Side-chain replacements in a nanobody against a Photobacterium zinc-binding domain-containing protein

The starting design is a 115-residue nanobody modelled against a zinc-binding domain-containing protein from Photobacterium. All structures and outcomes here come from comparing computed complexes, and none is measured.

Target sequence: MSAVVNPYALTDKRLAQGMATGIFAITELGLEKKCTMCGDWYPFDDEFYQSYFIKAKNRHQVKAECKACCIERYRNHLRKKPQ

Starting design: EVQLVESGGGLVQAGESLRLSCAASGSIFRLAMMGWYRQPPGKQREGVAAIYHLGHTKYAESVKGRFAISKANAKNTVYLQMNSLRPEDTAVYYCKVRQRGQEYWGQGTQVTVSS

The predicted pose of the binder on its target:
């Protein structure tokens, strides 16, 4: 677990729990998260997952779905409208 | 169903370059991850580089600054440019596509770097 880039500063406990439940994985390519929508794995960072800073908690909240799935959901919504 | 064909491996001297290619056939989803993995002699397969649907790339620390992954979307082909090769880069290199919960692997291409 040491030397892994962890841009959202997950605690070791949270990382271990997520790895045990199949949510996170650490590889030579870094820390990845499983997207809850498509089931595919992406790097756990702001290129692939949207986060929000929550002032009341003084921390980031990260969305469970990857950015790509969020975009695809929007496109599917638009396609269903003409029907 | 995706089929992957790697090419470009071979024997080179330390400090030289090689370019690997992986041509994917079949239906490639536009959100697919494509990547390169390698298995050094007597070791487990390890990740080398990945390219994701918007062109985002990730690299193992051992190859950063020396290797570059790229893809040609119109050809469904991913490339690995390997510069400043070292003997420790000797491995069988595998192409991978990951999409819709499935992983597809090529048969591998041998890269041997002599000192």

Numbering is sequential along each chain, with no antibody scheme applied. The binder's CDR2 lies across the target's Tyr42, Pro43 and Phe48, and its Lys58 forms salt bridges with the acidic loop residues Asp45 and Glu47. From CDR3, Arg98 pairs with target Glu32 and rests on Trp41, while the neighbouring backbone hydrogen-bonds to target Asp40. From CDR1, Arg30 reaches Glu72 on a target helix.

(1) Replacing tyrosine 52 with tryptophan, histidine 56 with glutamine and arginine 100 with serine is predicted to make the binder grip more tightly, and this design becomes the current lead. Trp52 gives up a hydrogen bond to target Glu32, but its larger ring adds Leu29 to the packing on Tyr42, Pro43 and Phe48. The Gln56 amide hydrogen-bonds to the backbone of target Glu47. Ser100 keeps the bond to target Asp40, which needs only main-chain atoms.

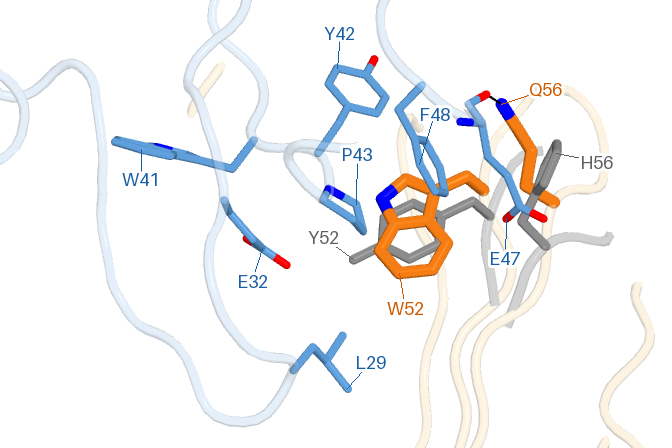
Tyrosine 52 to tryptophan and histidine 56 to glutamine near target Tyr42, Glu47 and Phe48, with old side chains gray, new ones orange and target residues blue. Throughout, dashed lines are the polar contacts of just the one model drawn; a bond that most other predictions lack is treated as absent in the text.

(2) For leucine 54 to phenylalanine, lysine 58 to asparagine and glycine 101 to tyrosine, predicted binding is far lower. The model cannot place this binder reliably, so its contacts are unknown. Neutral Asn58 cannot reproduce the salt bridges to target Asp45 and Glu47, though either new ring could also contribute.

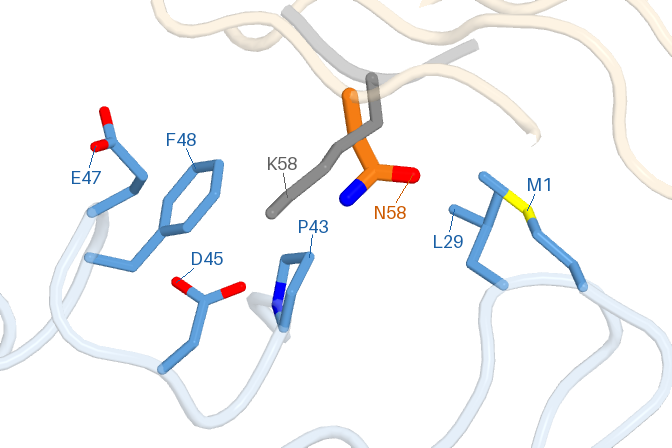
Lysine 58 to asparagine near target Pro43, Asp45 and Glu47.

(3) Carrying the reversal of glutamine 56 to histidine, the binder forms a weaker predicted interaction than the current lead. Histidine packs against target Glu47 and Phe48 but lacks the hydrogen bond to the Glu47 backbone, and binder Lys58 loses contact with Phe48. The flexible amide seems the better fit for this loop.

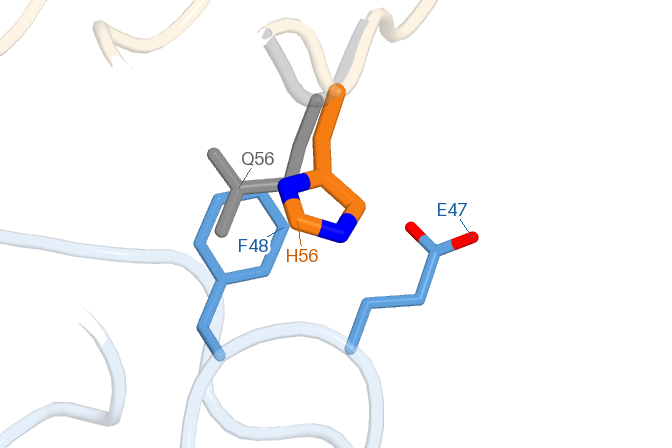
Glutamine 56 to histidine beside target Glu47 and Phe48.

(4) The variant with tryptophan 52 to tyrosine and glycine 101 to glutamate is expected to bind worse. Tyr52 regains target Glu32 but loses Leu29, and Glu101 trades the backbone bond to target Asp40 for a salt bridge with Lys34. Binder Gln56 and Lys58 also lose their polar links to target Glu47, so the new bonds apparently do not repay the losses.

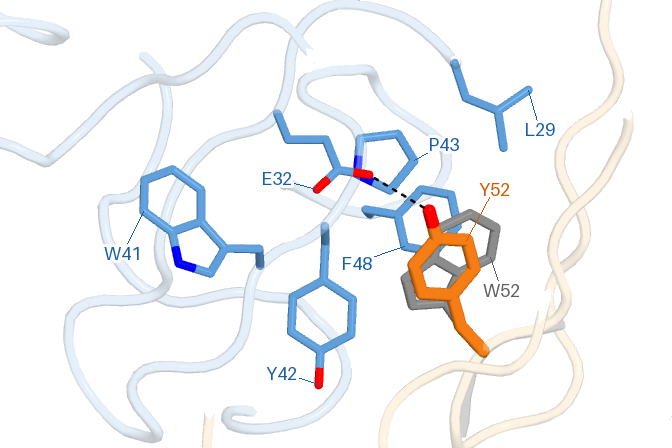
Tryptophan 52 to tyrosine among target Leu29, Glu32, Tyr42 and Phe48.

(5) Changing leucine 54 to proline, lysine 58 to leucine and arginine 98 to valine renders the binder far less adhesive in the prediction. No dependable pose emerges. The design removes positive charges that paired with target Glu32, Asp45 and Glu47, and proline constrains CDR2, so the cause cannot be singled out.

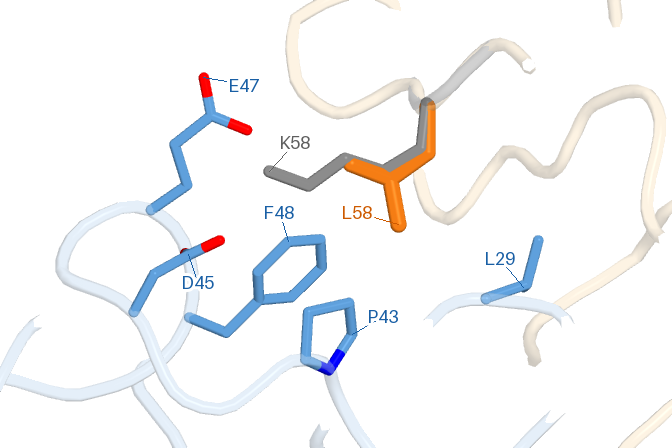
Lysine 58 to leucine, laid onto the earlier design's pose, near target Pro43, Asp45 and Glu47.

(6) For threonine 57 to isoleucine, computed binding is about steady, and the current lead is retained. Threonine only grazes target Glu47 and isoleucine makes no consistent contact, suggesting that this side chain contributes little.

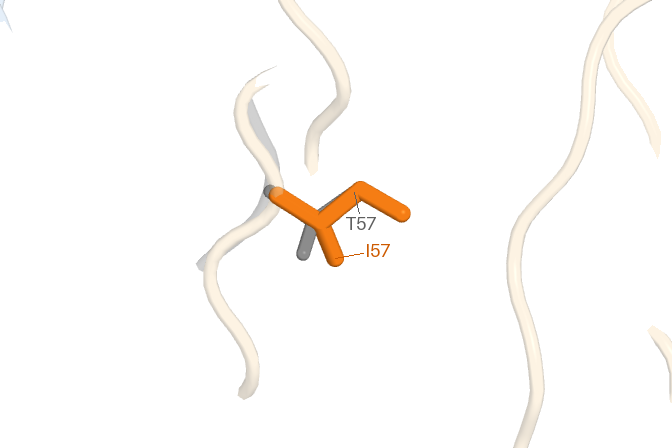
Threonine 57 to isoleucine, with no target residue close enough to be drawn.

(7) Carrying leucine 54 to asparagine and arginine 98 to glutamine, the binder forms a stronger predicted interaction and becomes the current lead. The pose shifts: position 54 leaves target Lys67 and Ala68 for Phe48, and binder Leu31 settles on Ala68. Gln98 forfeits the salt bridge to target Glu32, but keeps its packing and hydrogen bond at Trp41 and also rests on Asp40. The new seating may outweigh the lost charge pair, though neither replacement is tested alone.

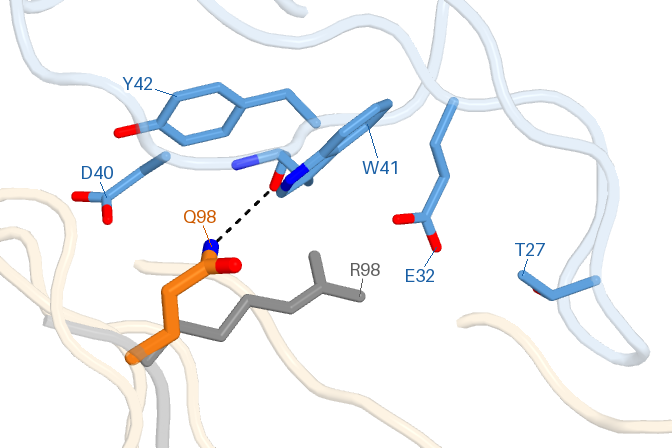
Arginine 98 to glutamine near target Glu32, Asp40 and Trp41.

(8) The variant with asparagine 54 to histidine and tyrosine 59 to arginine is expected to bind worse. His54 moves from target Phe48 to Ala68, which binder Leu31 vacates, while Arg59 finds no regular partner. This partly undoes the previous rearrangement and may explain the decline.

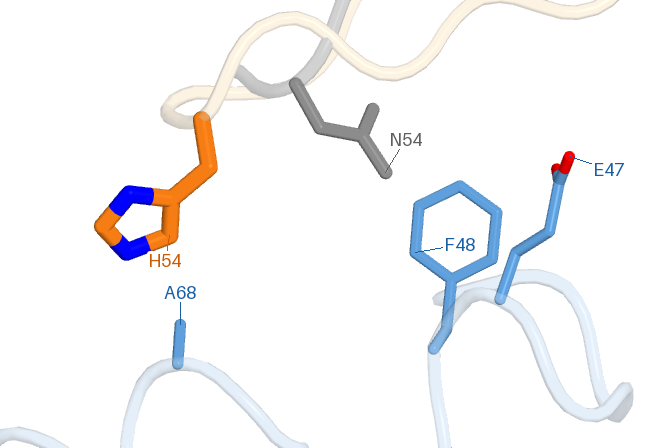
Asparagine 54 to histidine near target Glu47, Phe48 and Ala68.

(9) Changing lysine 58 to threonine alone leaves the binder with a far weaker predicted hold. Its position on the target becomes uncertain. Lysine lies along target Pro43, next to the acidic loop, and short, neutral threonine probably lacks the reach and charge to substitute.

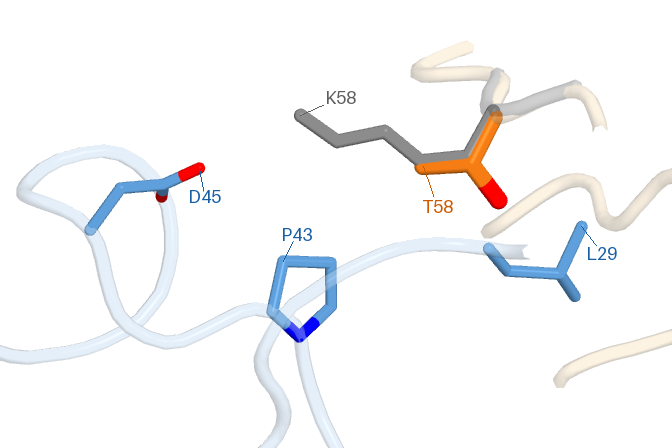
Lysine 58 to threonine, laid onto the earlier design's pose, near target Pro43 and Asp45.

(10) For tyrosine 59 to threonine, modelled binding is essentially level, and the current lead stands. Tyrosine merely brushes target Glu28 and Leu29, and threonine brushes Leu29, so the ring appears dispensable.

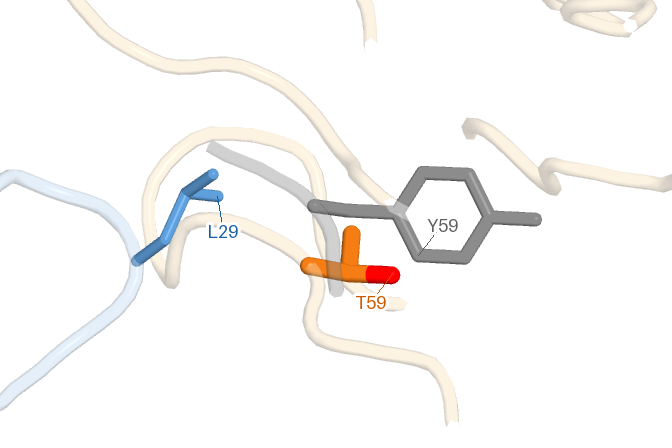
Tyrosine 59 to threonine beside target Leu29.

(11) Carrying glutamine 99 to tyrosine and glycine 101 to glutamate, the binder forms a far weaker predicted interaction. Position 99 stays marginal. Glu101 packs on target Cys38 and Gly39 but loses glycine's main-chain hydrogen bond with Cys38, and its negative charge may be unwelcome near Asp40. Binder Leu31 and His53 also lose target Ala68 and Phe48, respectively.

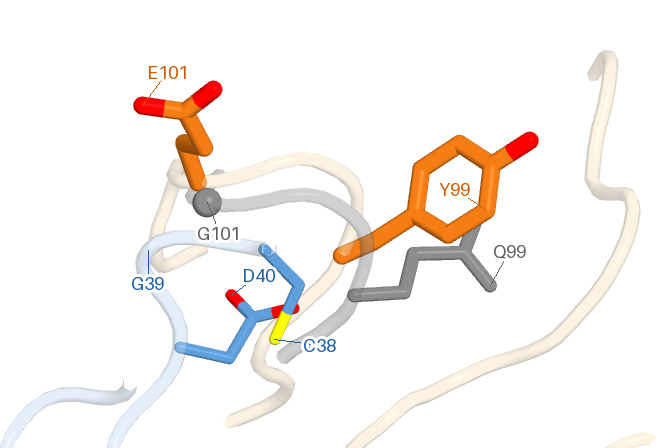
Glycine 101 to glutamate and glutamine 99 to tyrosine beside target Cys38, Gly39 and Asp40.

(12) The variant with arginine 30 to tryptophan, alanine 50 to phenylalanine and tyrosine 59 to tryptophan is expected to bind far worse. Trp30 packs on target Ala68 but cannot replace the salt bridge to Glu72. Phe50 reaches target Leu29, Trp59 makes no lasting contact, and binder Trp52 loses a hydrogen bond to the target's Trp41 backbone. Added aromatic surface seems poor compensation for these polar links.

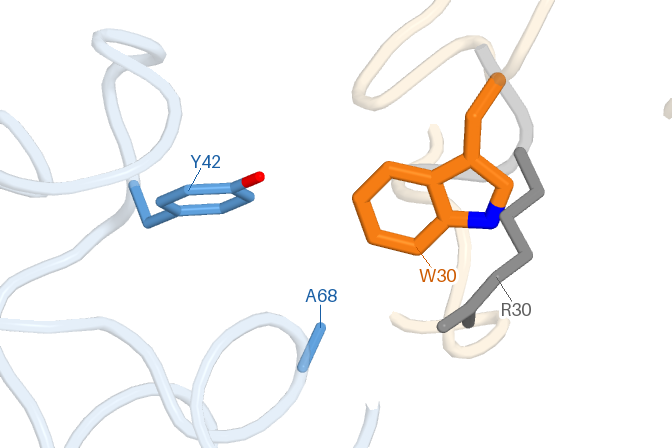
Arginine 30 to tryptophan near target Tyr42 and Ala68, with the old binder laid onto the new pose.

(13) Changing histidine 53 to asparagine and serine 100 to proline renders the binder far less adhesive in the model. It adopts a different pose, with Asn53 bonding to target Asp40 instead of packing on Tyr42 and Phe48. Pro100 lies on target Ala25, Thr27 and Trp41. Proline has no backbone NH to donate, which may explain the loss of this position's bond to Asp40.

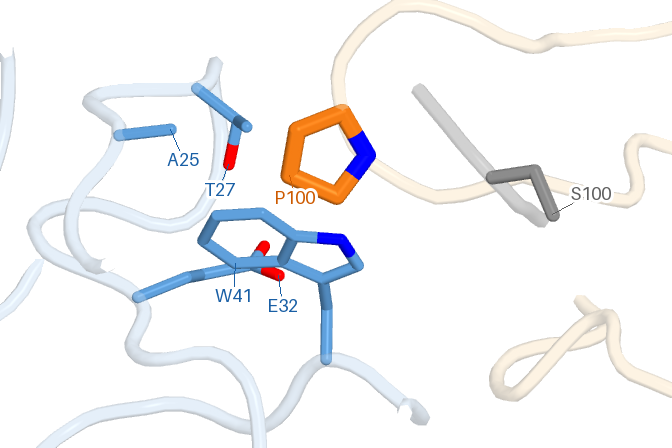
Serine 100 to proline near target Ala25, Thr27 and Trp41, with the old binder laid onto the new pose.

(14) For lysine 58 to isoleucine, predicted binding is far lower. Again no credible pose is found. Hydrophobic bulk beside target Pro43 is apparently insufficient, and, as with threonine, the missing charge, shorter reach or branched shape could be responsible.

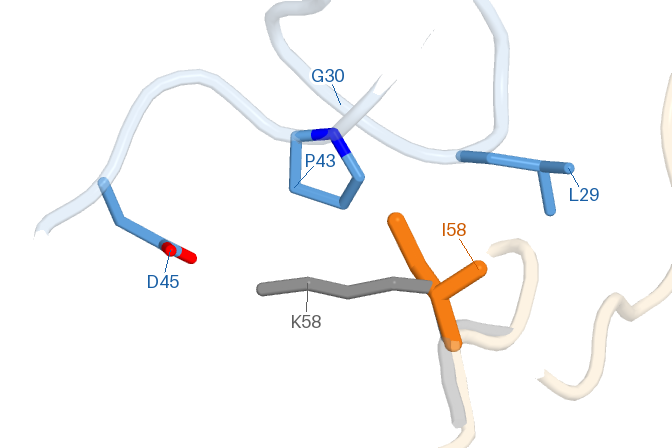
Lysine 58 to isoleucine, laid onto the earlier design's pose, near target Leu29, Pro43 and Asp45.

(15) Carrying histidine 53 to tyrosine, the binder forms a stronger predicted interaction and becomes the current lead. Tyr53 keeps the packing on target Tyr42 and Phe48, extends it to Ala68 and Ile71, and hydrogen-bonds to the Ala68 backbone. The longer side chain seems to tie the aromatic patch to the helix. Elsewhere, binder Gln56 gains a bond to target Glu47, while Trp52 loses its bond to Trp41.

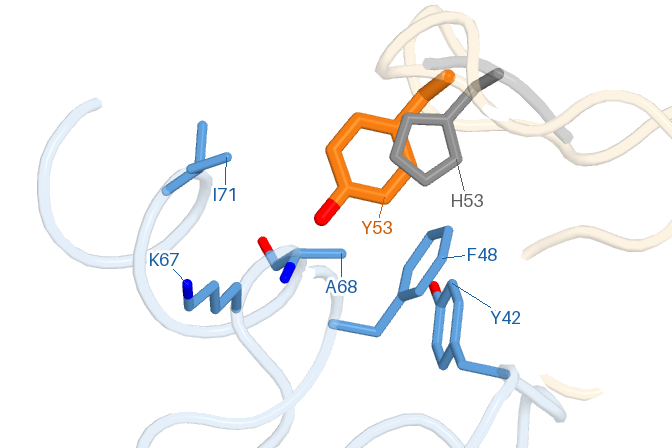
Histidine 53 to tyrosine among target Tyr42, Phe48, Ala68 and Ile71.

(16) The variant with tyrosine 53 to leucine and glutamine 99 to serine is expected to bind worse. Leu53 only skims target Ala68, and binder Arg30 and Leu31 lose their hold on the helix. Position 99 remains peripheral, so the missing ring is the likelier cause.

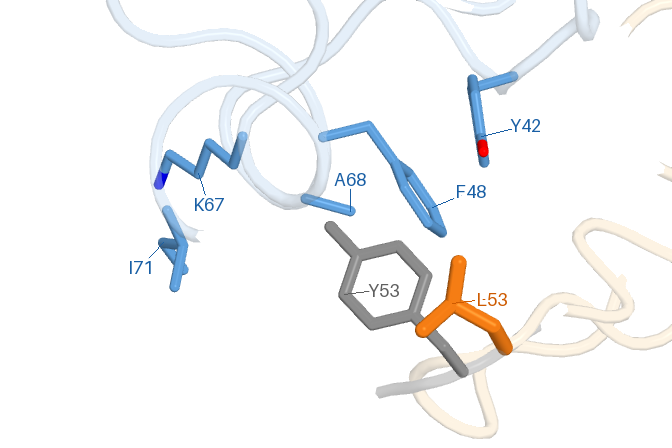
Tyrosine 53 to leucine near target Tyr42, Phe48, Ala68 and Ile71.

(17) Changing tyrosine 53 to asparagine and glycine 101 to asparagine loosens the binder's predicted grip. Asn101 preserves the backbone bonds to target Cys38 and Asp40, whereas Asn53 makes only glancing contact with Tyr42, Phe48 and Ala68. This again points to an underfilled site at position 53.

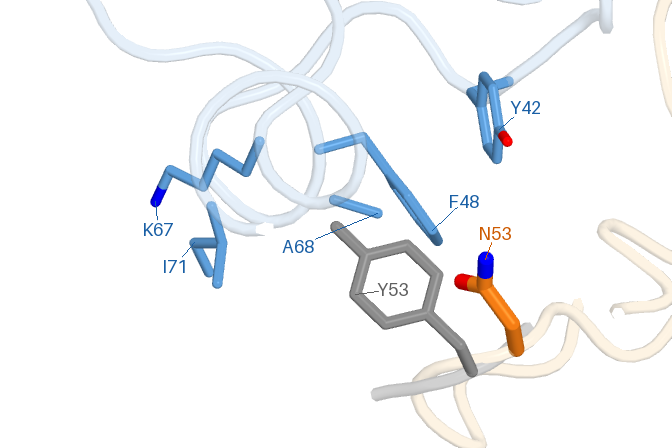
Tyrosine 53 to asparagine near target Tyr42, Phe48, Ala68 and Ile71.

Design 15 is the best overall, with a confidently modelled interface and far better predicted binding than the start. It carries forward Trp52, Tyr53, Asn54, Gln56, Gln98 and Ser100.

Final design: EVQLVESGGGLVQAGESLRLSCAASGSIFRLAMMGWYRQPPGKQREGVAAIWYNGQTKYAESVKGRFAISKANAKNTVYLQMNSLRPEDTAVYYCKVQQSGQEYWGQGTQVTVSS

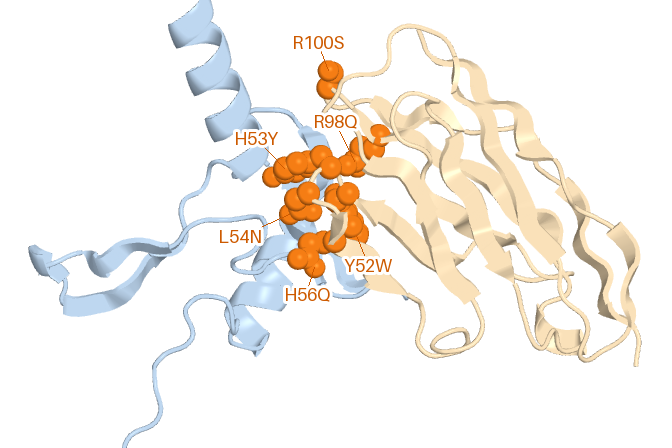
The whole final complex, with the target pale blue, the binder pale orange and side chains that differ from the start as orange spheres.

Against this target, the predictions favor a CDR2 that covers Tyr42, Pro43 and Phe48 with aromatic rings and meets the acidic loop with polar groups. The clearest evidence, from single replacements, supports binder Tyr53 reaching the target helix, Gln56 bonding to target Glu47, and Lys58 lying along Pro43 to pair with Asp45. Binder Trp52, Asn54 and Gln98 are favored only as parts of combinations. The favored design also keeps Arg30 opposite target Glu72, and Ser100 and Gly101 offering their backbone to the target's Cys38 and Asp40 region. Binder positions 57 and 59 appear tolerant. The predictions argue against losing Lys58 or the ring at 53 and, less directly, against proline at 100, larger residues at 101, or trading polar links for aromatic bulk.